Scientist: What is the target?

Colleague: It is RelE from Puniceicoccales, the toxin of a toxin-antitoxin addiction module, though this sequence may be just one domain.

Scientist: And the site?

Colleague: The N-terminal strand and neighbouring helices. All structures and binding effects here come from computation rather than measurement.

Scientist: The target sequence is: MFTIYYDGEAETLIEELSAKARAEELNRDEKDLYRKIRKALQYLETNPRHPGLSSHEIDVLTEKYGVRIWESYLENKKAGARRMFWIYGPETKEITIVGIEKHPEPGRGFARVKLATKAIKRANDNQKRPKK

The starting nanobody, numbered sequentially along its chain, is: QVQLQESGGGLVQAGGSLRLSCAASGRINYRYMMGWFRQAPGKEREFVAAVRGLPEMTYNADSVKGRFTISRDNAKNTVSLQMNSLKPEDTAVYYCAAARRTSYKPEDYDYWGQGTQVTVSS

What does Pro55Ile in the binder's CDR2 do?

Colleague: Its predicted effect is positive. The starting nanobody has no reliable placement, whereas Ile55 nestles against the target's Ile14, Tyr34, Ile37, Arg38 and Leu41, with a backbone hydrogen bond to Ser18. A branched hydrocarbon probably suits this largely nonpolar patch between helices. This mutant becomes the working design.

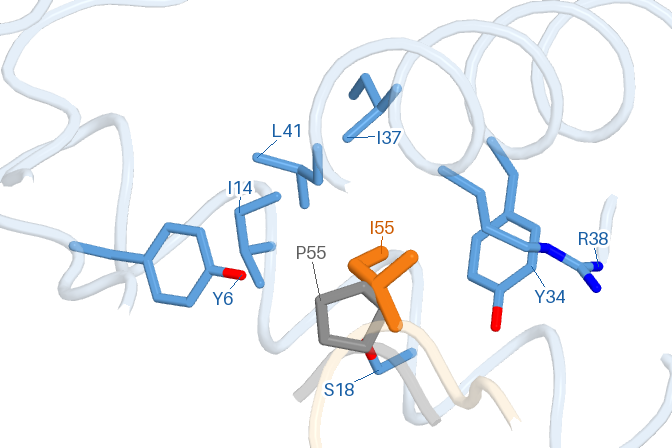
Pro55Ile near the target's Ile14, Tyr34, Ile37 and Leu41, with the old side chain gray, the new one orange and target residues blue. These views use one predicted model apiece and draw its polar contacts as dashes; the text goes by what most predictions agree on, which may be fewer bonds.

Scientist: What about Tyr30Ser, in CDR1?

Colleague: The predicted effect is strongly negative. Tyr30 lies against the target's Arg22, and with serine the complex has no dependable pose. Serine is presumably too small to replace the ring's broad surface.

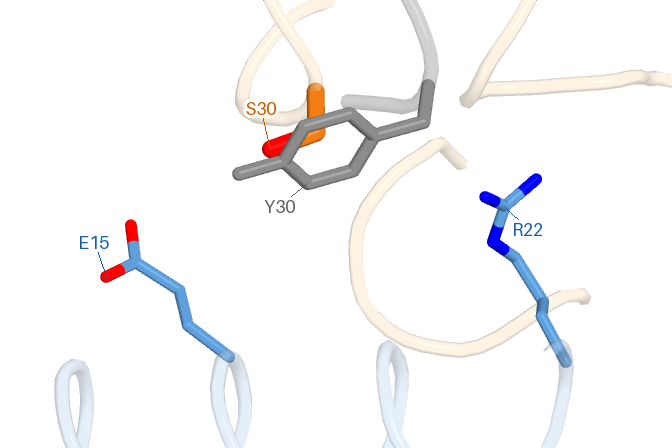
Tyr30Ser with the target's Glu15 and Arg22.

Scientist: And Tyr59Val, in CDR2?

Colleague: That is predicted to be negative. Tyr59 hydrogen-bonds to the target's Glu45, and with valine the placement becomes uncertain. Valine's short, nonpolar side chain cannot donate that bond, a likely cause.

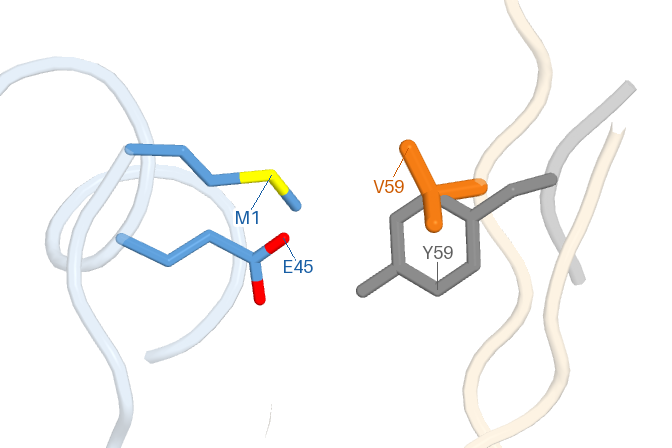
Tyr59Val with the target's Met1 and Glu45.

Scientist: How does Tyr104Gly in CDR3 fare?

Colleague: It has a negative predicted effect. Tyr104 rests on the target's Met1, while the glycine mutant finds no convincing pose. Removing the side chain may both cost contact and loosen the loop.

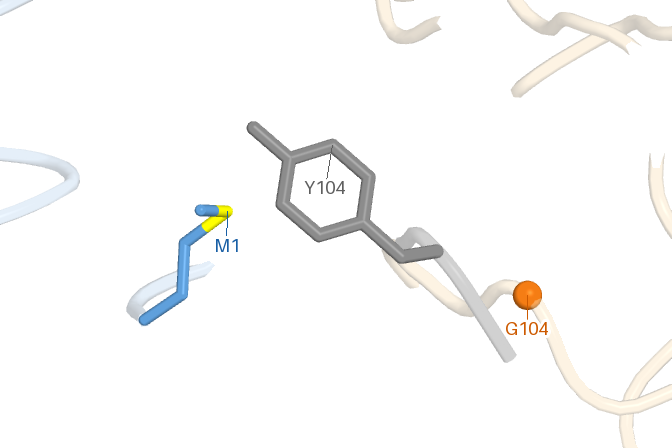
Tyr104Gly beside the target's Met1.

Scientist: What happens with Leu54Phe, in CDR2?

Colleague: The prediction is negative. Leu54 fits among the target's Tyr6, Ile14 and Glu15, but phenylalanine leaves the binding mode unresolved. Its rigid ring may be too bulky for that space.

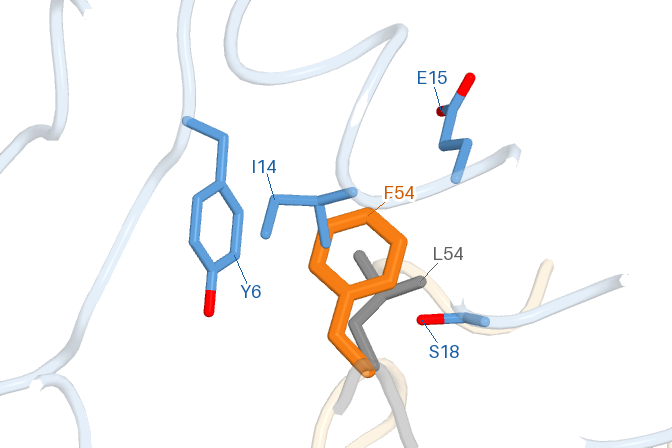
Leu54Phe among the target's Tyr6, Ile14, Glu15 and Ser18.

Scientist: And Ile55Phe, next door?

Colleague: Its effect is computed to be negative. Isoleucine's contacts with the target's Ile14, Tyr34, Ile37, Arg38 and Leu41 give way to an uncertain placement. Both side chains are hydrophobic, so shape or size probably matters.

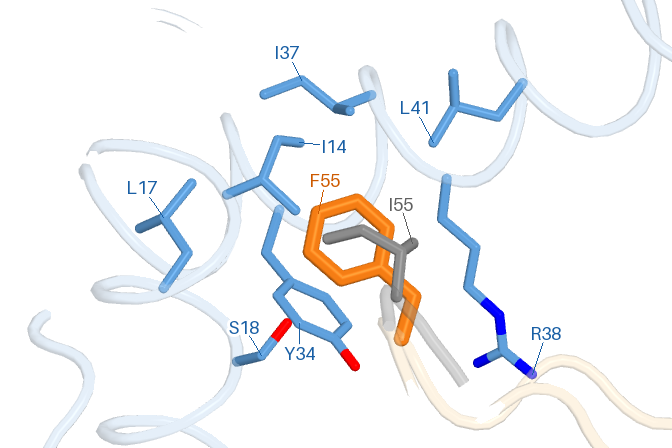
Ile55Phe with target residues including Ile14, Leu17, Tyr34 and Ile37.

Scientist: What does Tyr104Met do?

Colleague: The predicted effect is large and positive, making this the working design. Met104 only grazes the target's Met1, where tyrosine rested, and the pose shifts. The binder's Tyr30 leaves Arg22 to lie against Tyr6 and hydrogen-bond to Glu11, while the binder's Arg31 meets Tyr5. Salt bridges from Arg31 to the target's Glu15 and from Arg52 to its Glu45 disappear. Methionine's own contact cannot explain the gain. Perhaps it permits a better seating than tyrosine while supporting the loop as glycine cannot.

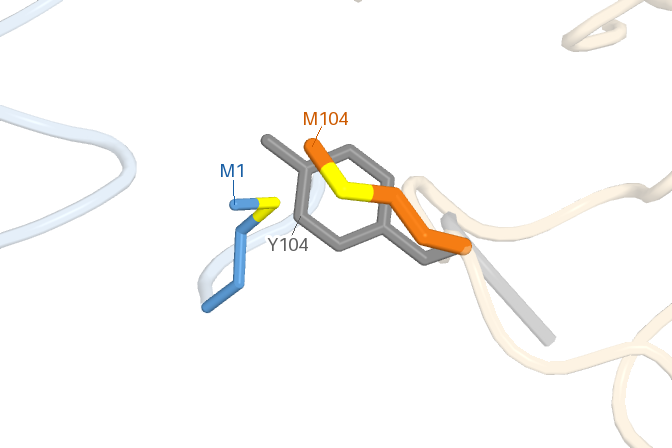
Tyr104Met beside the target's Met1.

Scientist: How about Leu54Val?

Colleague: Negative, by the prediction. Valine retains the target's Ile14 and Glu15 and the backbone hydrogen bond to Ser18, but misses Tyr6. The binder's Tyr30 trades Tyr6 and Glu11 for a hydrogen bond to Glu15, and Arg31 loses Tyr5. Valine seems too short to reach the strand, where phenylalanine seems too large.

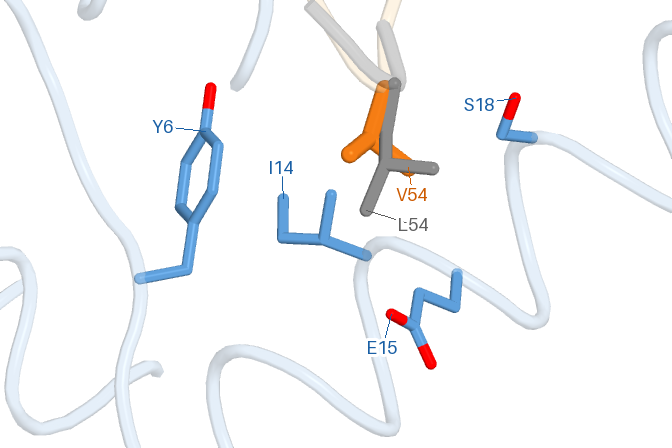
Leu54Val among the target's Tyr6, Ile14, Glu15 and Ser18.

Scientist: What comes of Asn29Asp + Arg31Lys + Arg101Ser, across CDR1 and CDR3?

Colleague: Together they have a positive predicted effect and are carried into the working design. Position 29 makes no lasting contact either way. Lys31 stays against the target's Tyr5 but lacks arginine's salt bridge to Glu11. Arg101 brushes the target's Thr3 and Thr92, and Ser101 only Thr3. The binder's Tyr30 switches its hydrogen bond from Glu11 to the Tyr6 backbone, and Ile55 regains contact with Leu41. That fit may help, but no single substitution can be credited.

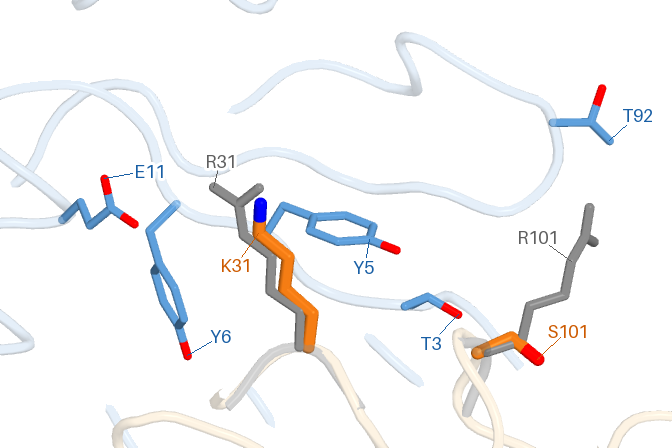
Arg31Lys and Arg101Ser with the target's Thr3, Tyr5, Tyr6, Glu11 and Thr92.

Scientist: And Thr58Trp, in CDR2?

Colleague: The predicted effect is about neutral, so Thr58 stays. Threonine just skims the target's Arg38 and tryptophan lies against it, but the binder's Ile55 loses Leu41. The gain and loss may cancel.

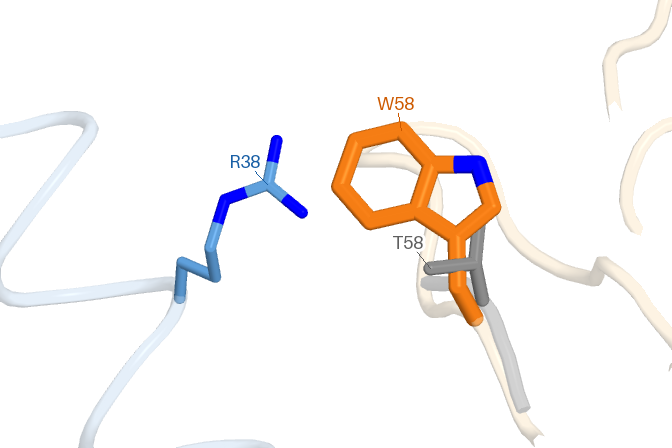
Thr58Trp beside the target's Arg38.

Scientist: What does Ile55Pro do in this background?

Colleague: It is predicted to have a strongly negative effect. Proline keeps the target's Ile14, Tyr34, Arg38 and Leu41 but misses Ile37. The binder's Tyr30, Arg52 and Leu54 lose hydrogen bonds to Tyr6, Ile4 and Ser18, respectively. Arg52 gains a salt bridge to Glu45 and Leu54 a backbone bond to Tyr6, apparently without compensating. Proline probably fills the patch less deeply and constrains the loop.

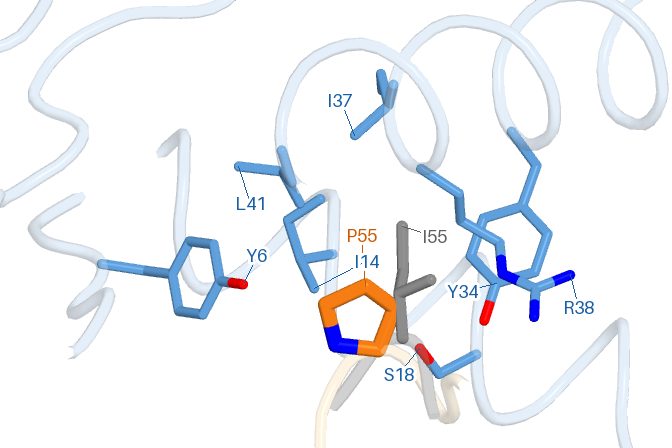
Ile55Pro with target residues including Ile14, Tyr34, Ile37 and Leu41.

Scientist: And Leu54Phe, on the present working design?

Colleague: Here the predicted effect is strongly negative. Leucine touches the target's Tyr6, Ile14 and Glu15 and bonds through its backbone to Ser18, while phenylalanine again yields no trustworthy pose. The shifted interface seems no more able to house a ring.

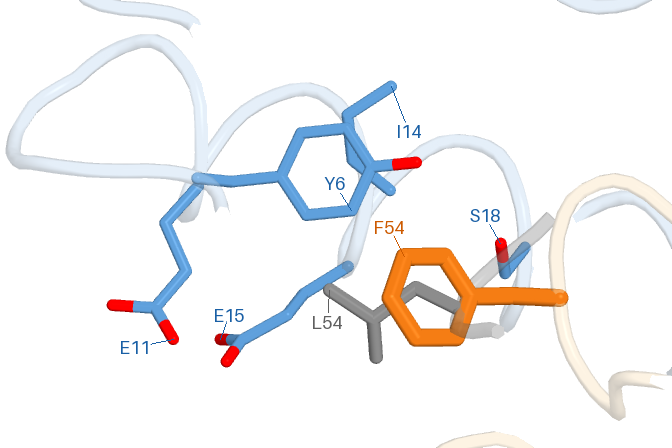
Leu54Phe with the target's Tyr6, Glu11, Ile14, Glu15 and Ser18.

Scientist: How does Tyr30Leu turn out?

Colleague: A large negative effect is predicted. Tyr30 lies against the target's Tyr6 and hydrogen-bonds to its backbone, whereas leucine sits on Ser18, Ala19 and Arg22. The binder's Lys31 and Arg52 abandon Tyr5 and Ile4 for salt bridges to Glu11 and Glu45, and the backbone bond to Ser18 passes from Leu54 to Ile55. Losing hold of the strand appears to outweigh the new charge pairs.

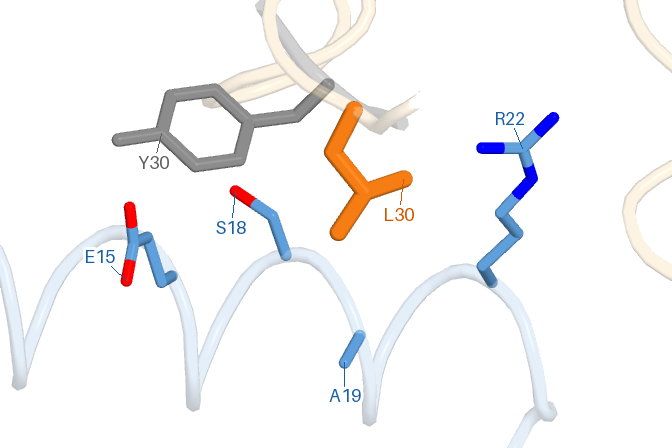
Tyr30Leu, with the old binder laid onto the new pose, near the target's Glu15, Ser18, Ala19 and Arg22.

Scientist: What about Glu56Asp, in CDR2?

Colleague: Its predicted effect is sharply negative. Glu56 makes a backbone hydrogen bond to the target's Arg38, and the aspartate mutant cannot be placed reliably. The contacts don't explain this, since the backbone and charge remain. Aspartate may favor a different loop shape.

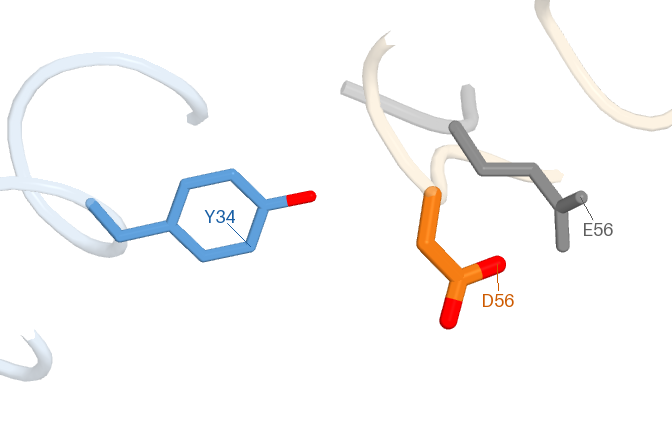
Glu56Asp beside the target's Tyr34.

Scientist: And Ile55Leu?

Colleague: The effect comes out negative in the prediction. Leucine keeps the target's Ile14 and Tyr34 but no longer packs against Ile37, Arg38 or Leu41, despite new backbone hydrogen bonds to Ser18, Tyr34 and Arg38. The binder's Tyr30 loses Tyr6, and Arg52 loses its bond to Ile4. Since these residues are isomers, isoleucine's branching near the backbone probably matters.

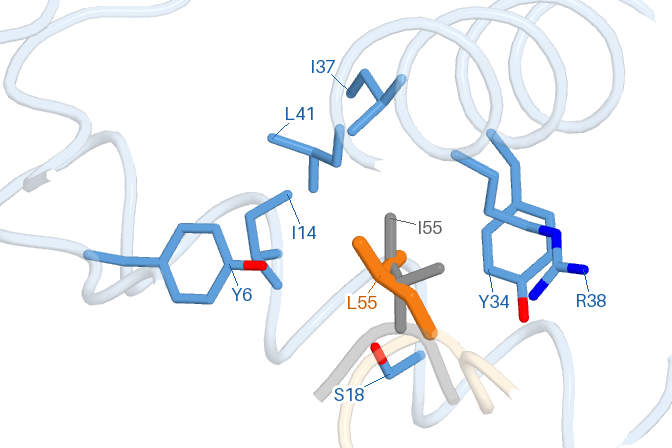
Ile55Leu with target residues including Ile14, Ser18, Tyr34 and Arg38.

Scientist: What does Tyr30Phe do?

Colleague: The predicted effect is negative, and large. The pose shifts, and Phe30 leaves the target's Tyr6 for Ser18, Ala19 and Arg22. As with leucine, the binder's Lys31 and Arg52 leave the strand for salt bridges, here to Glu15 and Glu45, and Ile55 takes over Leu54's bond to Ser18. Only the hydroxyl is missing, which suggests it secures this pose by bonding to the Tyr6 backbone.

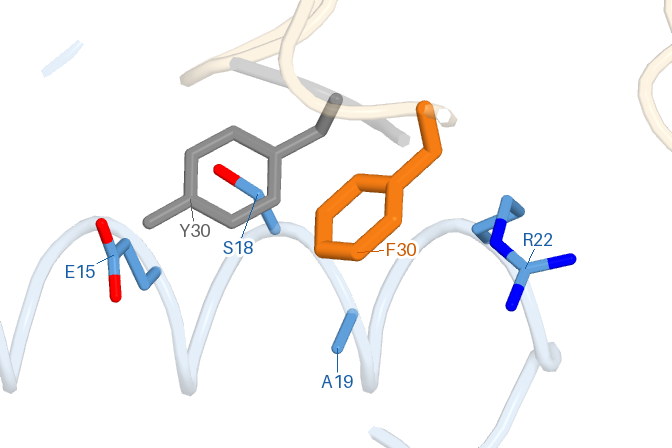
Tyr30Phe, with the old binder laid onto the new pose, near the target's Glu15, Ser18, Ala19 and Arg22.

Scientist: Which design is best overall?

Colleague: The one carrying Asn29Asp + Arg31Lys + Pro55Ile + Arg101Ser + Tyr104Met. It is predicted to be far better than the start, with moderate confidence in its interface.

Its sequence is: QVQLQESGGGLVQAGGSLRLSCAASGRIDYKYMMGWFRQAPGKEREFVAAVRGLIEMTYNADSVKGRFTISRDNAKNTVSLQMNSLKPEDTAVYYCAAARSTSMKPEDYDYWGQGTQVTVSS

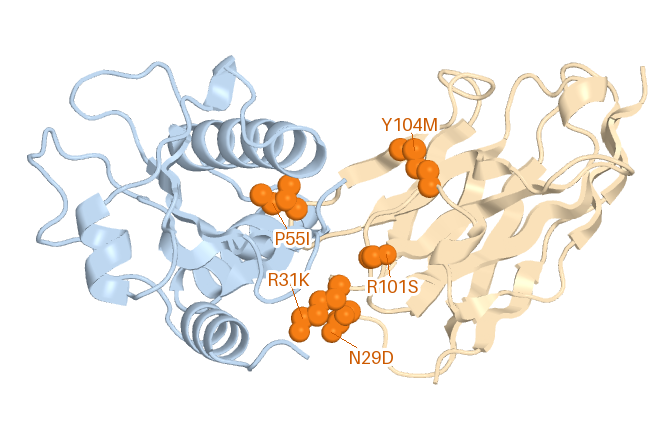
The whole final complex, with the target pale blue, the binder pale orange and side chains that differ from the start as orange spheres.

Scientist: So what does this target want from a binder?

Colleague: The predictions favor gripping the helices and the strand together. On the helices, they favor closely fitted aliphatic side chains: leucine at binder position 54, reaching from Ile14 across to Tyr6, and isoleucine at 55, reaching Ile37 and Leu41. Glutamate is preferred to aspartate at 56, and tyrosine at 59 offers Glu45 a hydrogen bond. The binder's Met57 covers Arg38, Leu41 and Gln42, though no alternative is tested.

Along the strand, they favor tyrosine at binder position 30, hydroxyl included, to engage Tyr6. The binder's Lys31 lies against Tyr5, while Arg52, Arg100 and Thr102 make hydrogen bonds involving backbone atoms with Ile4, Tyr5 and Thr3. At 104, methionine is preferred to tyrosine or glycine, probably for an indirect reason.

They argue against phenylalanine at 54 or 55, valine at 54 or 59, proline or leucine at 55, serine, leucine or phenylalanine at 30, and trading the hold on the strand for salt bridges.